Substitutions in a minibinder against a GerMN domain-containing protein

An arginine on a target helix, met by both polar and nonpolar binder side chains, was the most distinctive residue of this site. The target was a GerMN domain-containing protein from Amycolatopsis antarctica, possibly a single domain of it, and the binder was a 69-residue minibinder. All structures and binding outcomes described here were computed, not measured.

Target sequence: MLLLAVCTGCGVGASEVIPGAPGPDVATEGTPLYFVRDGELAMVLRSSAGTDVATALAILPDGVSPDEAARGFTTEVSPSAAPIDLVQGPDGAATVSLAIAPDSLSPTAMHQIACTARTTVRLTGDGITTDPVRCPVR

Starting binder sequence: SLENIKRIKYIDSNGEESELEFDKNDIDKIYLVKYYPDTGLPPYMSINDPGFSKEFKERLKSIVKKELQ

The predicted pose of the binder on its target:
Amino acid sequence: MLLLAVCTGCGVGASEVIPGAPGPDVATEGTPLYFVRDGELAMVLRSSAGTDVATALAILPDGVSPDEAARGFTTEVSPSAAPIDLVQGPDGAATVSLAIAPDSLSPTAMHQIACTARTTVRLTGDGITTDPVRCPVR
Amino acid sequence: SLENIKRIKYIDSNGEESELEFDKNDIDKIYLVKYYPDTGLPPYMSINDPGFSKEFKERLKSIVKKELQ
């Protein structure tokens, strides 16, 4: 057995291994939601729901939690957009139904929805349907 | 404000790297930031999320307190 290299990292750039505690397992059972932080898209993971896209879209208009807001997470998706539903088109393209006209959404809000849907989507509401919206970070 | 936000590297008991992000003025609010290559962005996960044990949460707070000394 060769000598193991001892990590000489300091507490500034590295931390101790925490013995006996597993890393978080919530990433496999959490709901990814795309919000905004410091002017950029940012994803939070919440453990309370599965990874199902329909569930993520349904809770997205509920917005950020108080802890998330305190850390600088914001949303441009209006609560008035709820309910947000995933609907499949016959051509295989996903469509997201909103309670409002999608042209009332900011481009950032459209990106939050498309990213949370995990695929390119058309947004539809109040008789208006958009061209496909792509998540710019996937 | 975000100027008080710090990140340190964290290596878990499995040897996997992530980061701890915290406000130096409120260390009870730590976020775990872990790379997941299939999500596009690393998820931010509050240590107050019910998926974390109380013991794990207290250990992370101890690490952050040590960093601030």
């Amino acid at each position: 057995m060769l000598l193991l290299a001892v990590c000489t990292g300091c507490g500034v750039g590295a931390s101790e291994v925490i013995p006996g505690a597993p890393g978080p397992d919530v990433a496999t059972e959490g709901t990814p939601l795309y919000f905004v932080r410091d002017g950029e898209l940012a994803m939070v993971l919440r453990s309370s729901a599965g990874t199902d896209v329909a569930t993520a879209l349904a809770i997205l208009p509920d917005g950020v939690s108080p802890d998330e807001a305190a850390r600088g997470f914001t949303t441009e998706v209006s609560p008035s957009a709820a309910p947000i539903d995933l609907v499949q088109g016959p051509d295989g393209a996903a469509t997201v139904s909103l309670a409002i006209a999608p042209d009332s959404l900011s481009p950032t809000a459209m990106h939050q929805i498309a990213c949370t849907a995990r695929t390119t989507v058309r947004l539809t509401g109040d008789g208006i349907t958009t061209d496909p919206v792509r998540c710019p970070v996937r | 404000s975000l100027e008080n936000i710090k990140r340190i590297k964290y290596i878990d008991s499995n040897g996997e790297e992530s980061e701890l992000e915290f406000d130096k003025n409120d260390i009870d609010k730590i976020y775990l930031v872990k790379y997941y290559p299939d999500t596009g962005l690393p998820p931010y996960m509050s240590i107050n999320d019910p998926g974390f044990s109380k013991e794990f949460k207290e250990r992370l707070k101890s690490i952050v307190k040590k960093e601030l000394q």

That arginine, target Arg71, initially contacted binder Ile5, Glu21, Lys29 and Tyr31. Nearby, Tyr44 on the binder's fourth strand paired its backbone with target Met43 and Leu45. Each trial was made from the running best and compared with it.

Trial 1 made S46N on the binder's fourth strand, where serine grazed target Asp67. With S46N applied, binding was predicted to strengthen, and the substitution was carried forward. Asn46 also only brushed Asp67, but binder Lys29 gained a salt bridge to that aspartate and binder Leu41 reached target Met43. The benefit may therefore have been indirect.

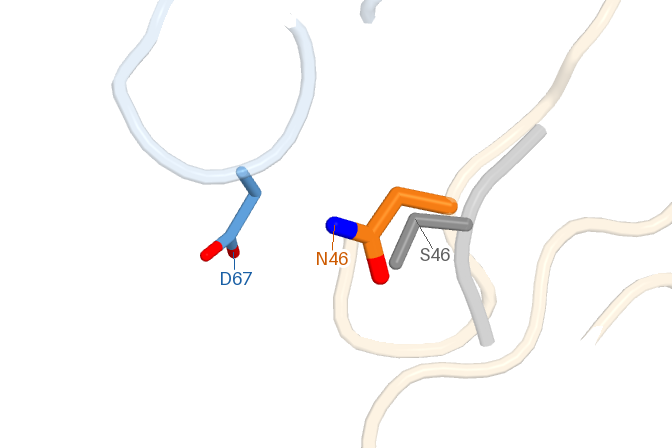
S46N beside target Asp67, with the old side chain in gray, the new one in orange and the target in blue. Each close-up shows one of several predicted models, with close polar atoms joined by dashes; the text follows the consensus of the predictions, so the two can differ.

Trial 2 made R7Y on the binder's first strand, replacing an arginine close to the like charge of target Arg37. The variant was predicted to lose much of its affinity and was dropped. It could not be placed reliably on the target, so contacts did not explain why removing an apparent repulsion hurt.

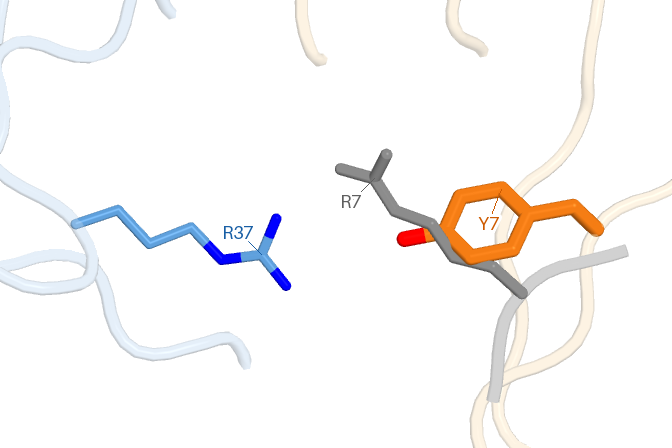
R7Y beside target Arg37.

Trial 3 combined F22N/D38Q/L41V. Binder Phe22, on the second strand, and Asp38, in a loop, lightly touched target Arg71 and Arg138 respectively, while binder loop residue Leu41 nestled among target Tyr34, Leu41, Ala42, Met43 and Val137. Adding the set was expected to make binding far weaker, and it was discarded. No dependable pose emerged. Valine may have been too short for the hydrophobic patch, though its effect could not be separated from the others.

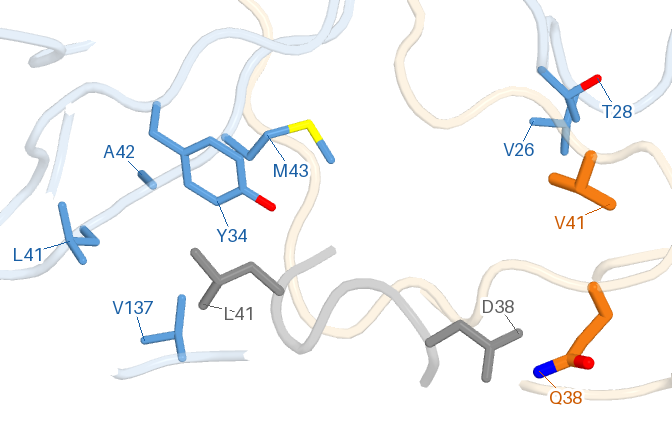
L41V and D38Q laid onto the earlier pose, with target residues including Tyr34, Leu41, Met43 and Val137.

Trial 4 made R7E/E21S/Y31R across the binder's first three strands. Arg7 lay near target Arg37, Glu21 formed a salt bridge with Arg37 and a backbone hydrogen bond to target Arg71, and Tyr31 rested against Arg71. Predicted affinity fell sharply, and the running best stood. The binding geometry was uncertain. Losing the salt bridge and placing a positive charge beside Arg71 were both plausible causes.

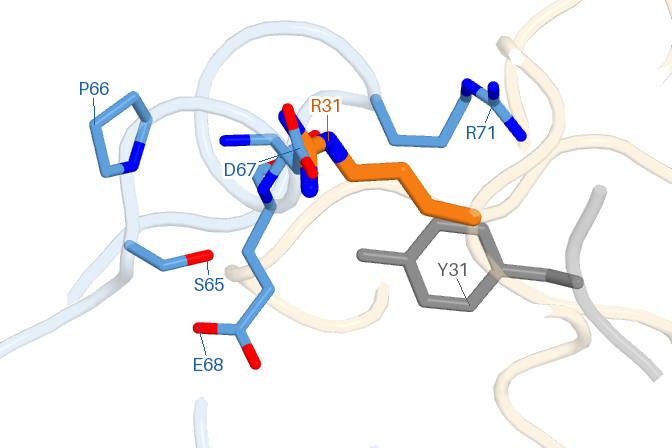
Y31R laid onto the earlier pose, near target Asp67, Glu68 and Arg71.

Trial 5 made R59L in the binder's helix, where arginine lay against target Ile18 and Ala21. In the model the substitution hurt binding badly, and it was not kept. The binder shifted, Leu59 met target Pro24, and binder Leu41 left target Met43. Leucine may have lacked the reach to maintain the earlier arrangement.

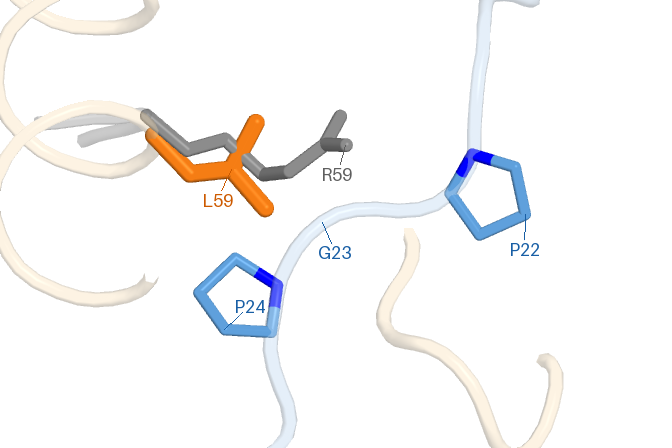
R59L near target Pro22, Gly23 and Pro24, with the old binder laid onto the new pose.

Trial 6 made L2R in the binder's N-terminal loop, where leucine skimmed target Ala70, Arg71 and Gly72. L2R was predicted to disfavor complex formation and was set aside. Arg2 found no lasting partner, and the shifted pose lost the contacts of binder Leu41 with target Met43 and binder Gly51 with target Ser47. Extra positive charge may have been unwelcome near Arg71.

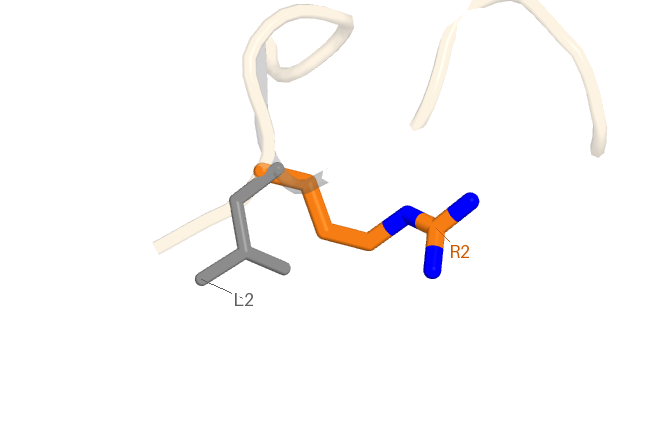
L2R with the old binder laid onto the new pose and no target residue close enough to draw.

Trial 7 made I5F on the binder's first strand, where isoleucine leaned on target Arg71. Once I5F was applied, modelled binding weakened greatly, so isoleucine stayed. The variant had no reliable pose. An aromatic ring may have been too bulky for the space beside the arginine.

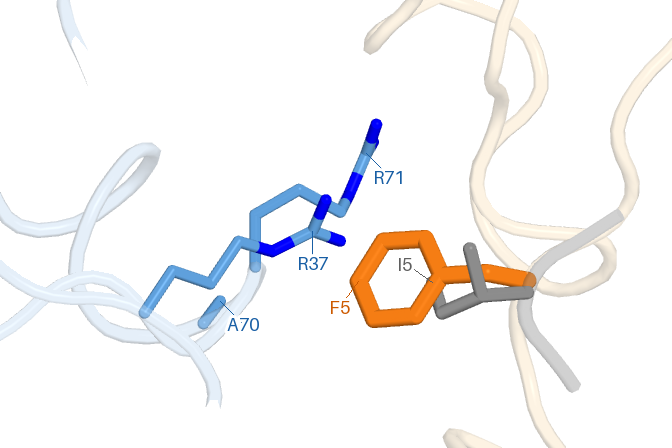
I5F laid onto the earlier pose, near target Arg37, Ala70 and Arg71.

Trial 8 made Y44W on the binder's fourth strand. Besides pairing with the target backbone, tyrosine hydrogen-bonded to target Arg37 and touched target Val44 and Phe73. The variant was expected to lose a great deal of affinity and was rejected. Trp44 kept the pairing and packing and reached target Glu68 and Arg71, but lost the Arg37 bond. The pose shifted, pulling binder Lys29 from target Asp67 and Arg71. Tyrosine's smaller ring and hydroxyl probably fitted better.

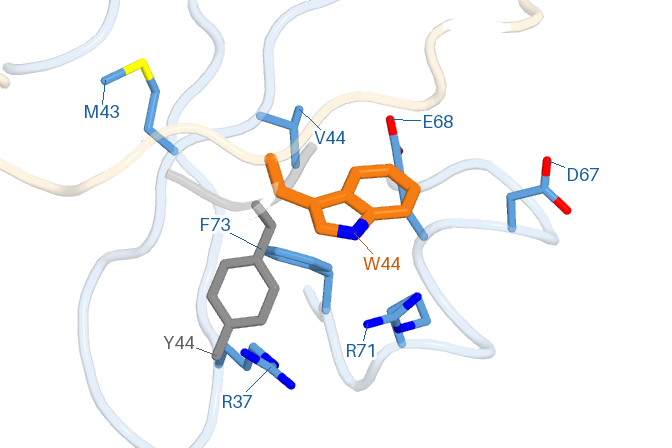
Y44W among target residues including Arg37, Val44, Glu68, Arg71 and Phe73.

Trial 9 made I8F at a position on the binder's first strand with no persistent target contact. Adding it made computed binding much weaker, and it was dropped. Phe8 did not engage the target either, while binder Ile11 lost target Val17 and binder Leu41 lost target Met43. The larger side chain may have disturbed the binder's own packing.

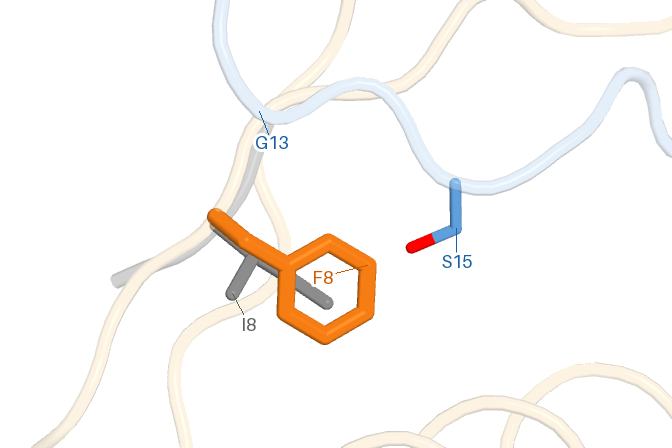
I8F with target Gly13 and Ser15.

Trial 10 made S53D in a binder loop that lightly touched target Pro22, Gly23 and Pro24. Predicted affinity dropped steeply, and serine was retained. There was no trustworthy pose to explain the loss, although a carboxylate would find no complementary charge on that stretch.

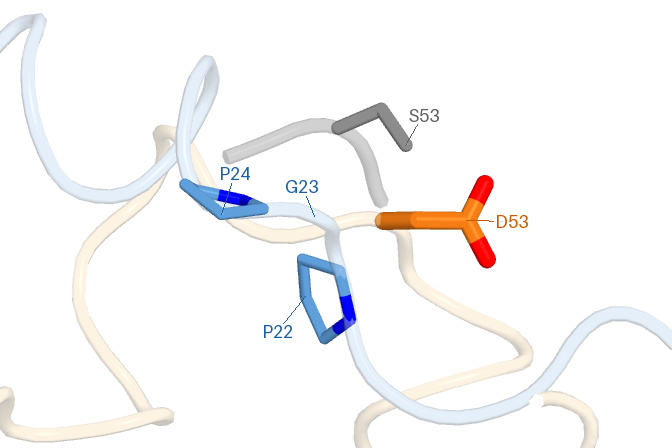
S53D beside target Pro22, Gly23 and Pro24.

Trial 11 made T39S/G40E/P43A in a binder loop and the adjoining fourth strand. Thr39 and Pro43 both sat against target Met43, and Gly40 just reached target Val137. The combination greatly helped modelled binding and became the running best. Glu40 lay against target Val137 and Arg138 and hydrogen-bonded to Arg138 backbone to backbone, while Ala43 touched target Met43 and Leu45. Ser39 made only glancing contacts, and binder Leu41 lost target Ala42. An acidic residue plausibly suited Arg138, but no single substitution could be credited.

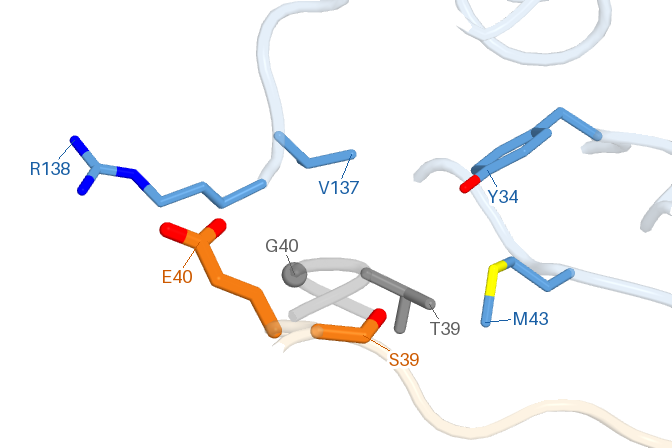
G40E and T39S with target Tyr34, Met43, Val137 and Arg138.

Trial 12 made R7Y in the updated binder, where Arg7 still lay close to target Arg37. It was predicted to disfavor complex formation strongly and was not kept. The binder took a different pose, with Tyr7 making no stable target contact. Arg7 may have had a role within the binder that its target contacts did not reveal.

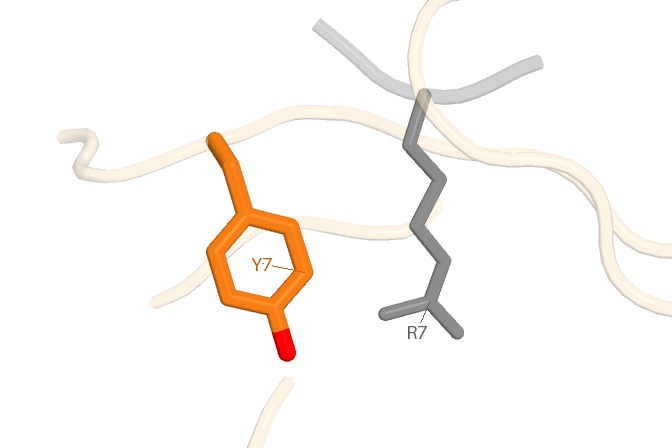
R7Y with the old binder laid onto the new pose and no target residue near enough to draw.

Trial 13 made D23Q on the binder's second strand, where aspartate grazed target Arg71. With D23Q applied, binding was expected to stay about the same, and the running best stood. Gln23 brushed target Ala70 and Arg71. Elsewhere the binder gained packing against target Ile18 and Thr28 and lost it against Val17. The position seemed too peripheral for this exchange to matter.

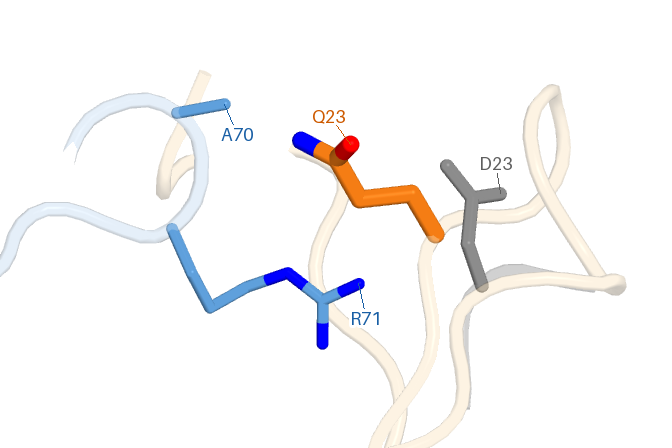
D23Q beside target Ala70 and Arg71.

Trial 14 made K29R in a binder loop, where lysine formed a salt bridge with target Asp67 and a backbone hydrogen bond to target Arg71. The variant was predicted to keep roughly the affinity of the running best and was not adopted. Arg29 preserved both interactions and added packing against Asp67, suggesting that either long, positive side chain could serve.

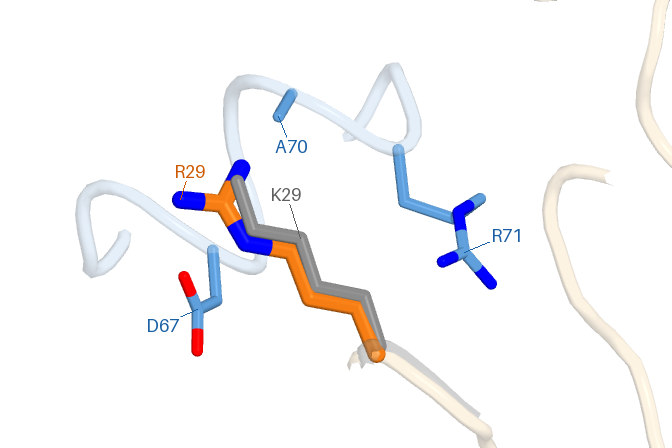
K29R near target Asp67, Ala70 and Arg71, with the old binder laid onto the new pose.

Trial 15 made K29I, replacing the same binder lysine at target Asp67 and Arg71. Adding it was predicted to make binding far weaker, so lysine stayed. Ile29 rested on Arg71 but made neither polar interaction. As the pose shifted, binder Asp26 gained a salt bridge to Arg71, while binder Ile5 lost its packing and Glu21 its backbone bond there. Alongside K29R, this suggested a need for length and positive charge.

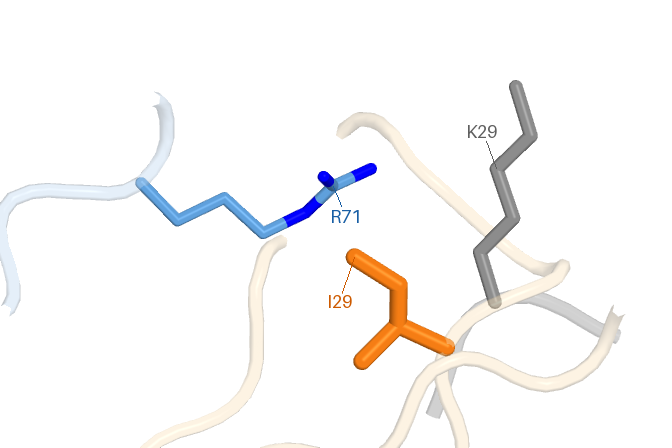
K29I near target Arg71, with the old binder laid onto the new pose.

Trial 16 made Y31E on the binder's third strand, where tyrosine lay against target Arg71 and hydrogen-bonded to the backbone of target Glu68. Computed affinity went down by a wide margin, and the variant was discarded. Glu31 touched Arg71 and formed a salt bridge with it, but the Glu68 bond was gone and the pose differed. Charge pairing apparently could not replace the ring and its hydroxyl.

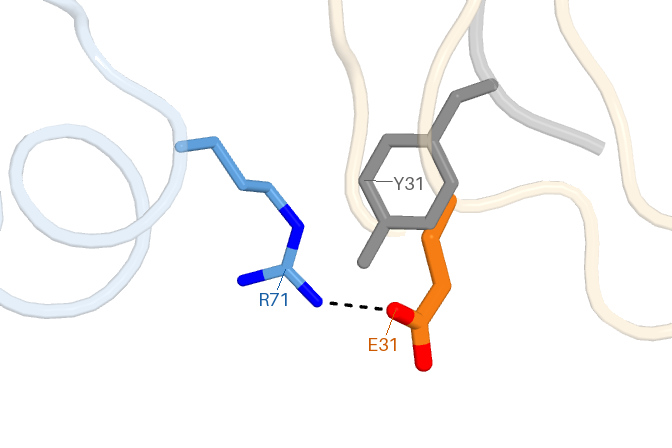
Y31E near target Arg71, with the old binder laid onto the new pose.

Trial 17 made I11F on the binder's first strand, where isoleucine touched target Val17. It neither helped nor hurt predicted binding appreciably and was not carried forward. Phe11 held no consistent contact, and binder Ile63 lost target Ile18, so these hydrophobic contacts probably contributed little.

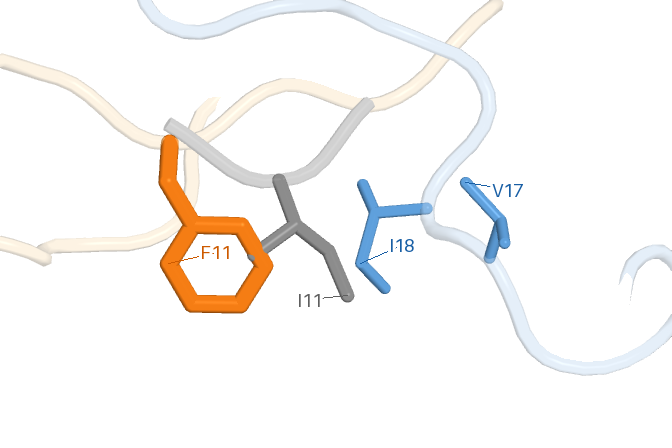
I11F with target Val17 and Ile18.

Trial 18 made F52L in a binder loop, where phenylalanine rested on target Thr28. F52L was predicted to favor complex formation and was kept. Leu52 had no lasting target contact, but the pose shifted so that binder Lys34 formed a salt bridge with target Glu29 and binder Tyr36 settled against target Gly23 and Pro24. Contacts with target Val17, Ile18 and Ala27 were lost. The smaller side chain may have let the binder seat itself more favorably.

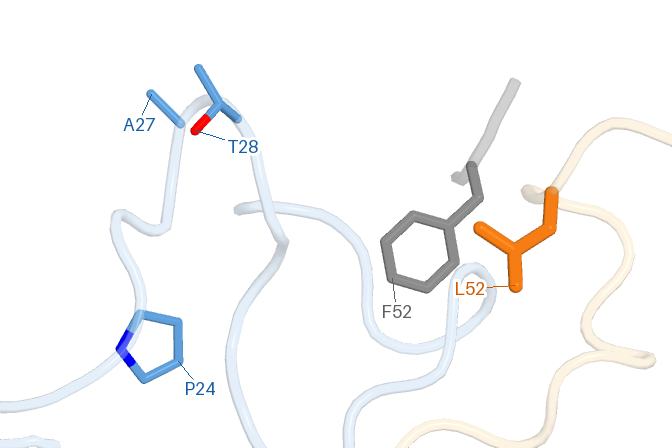
F52L with target Pro24, Ala27 and Thr28.

The best design overall carried T39S/G40E/P43A/S46N/F52L. It was predicted to bind far better than the starting binder, and its interface was modelled with confidence.

Final binder sequence: SLENIKRIKYIDSNGEESELEFDKNDIDKIYLVKYYPDSELPAYMNINDPGLSKEFKERLKSIVKKELQ

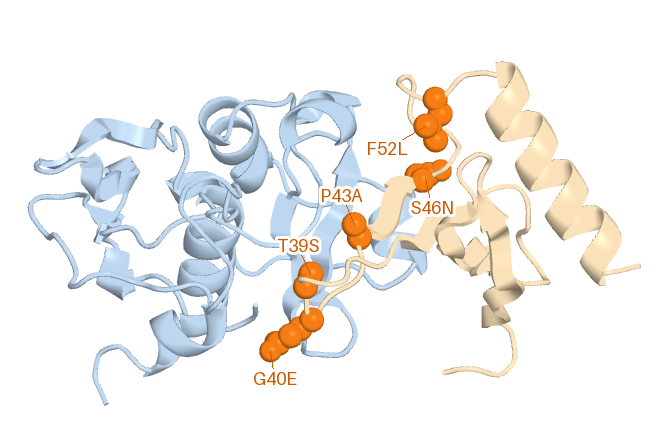
The final complex, with the target in pale blue, the binder in pale orange and side chains that differ from the start as orange spheres.

The predictions favored a binder strand paired with target Met43 and Leu45, with tyrosine at binder position 44 bonding to target Arg37. Around target Arg71 they favored an aliphatic Ile5, an aromatic Tyr31 and lysine or arginine at binder position 29. Acidic binder Glu21 bridged both target arginines, and binder Leu41 covered the hydrophobic patch around target Tyr34, although neither was tested alone. Binder Ser39, Glu40 and Ala43 were favored as a group, reaching from target Leu45 to Arg138. Binder Asn46, which ended up hydrogen-bonded to target Asp67, was preferred to serine, and Leu52 to phenylalanine.

The predictions argued against larger aromatic side chains at binder positions 5, 8 and 44, acids at 31 and 53, arginine at 2, tyrosine at 7, and branched hydrophobic replacements for Lys29 or Arg59. Simple charge matching was an unreliable guide, since both adding a salt bridge and removing an apparent repulsion could accompany much weaker predicted binding.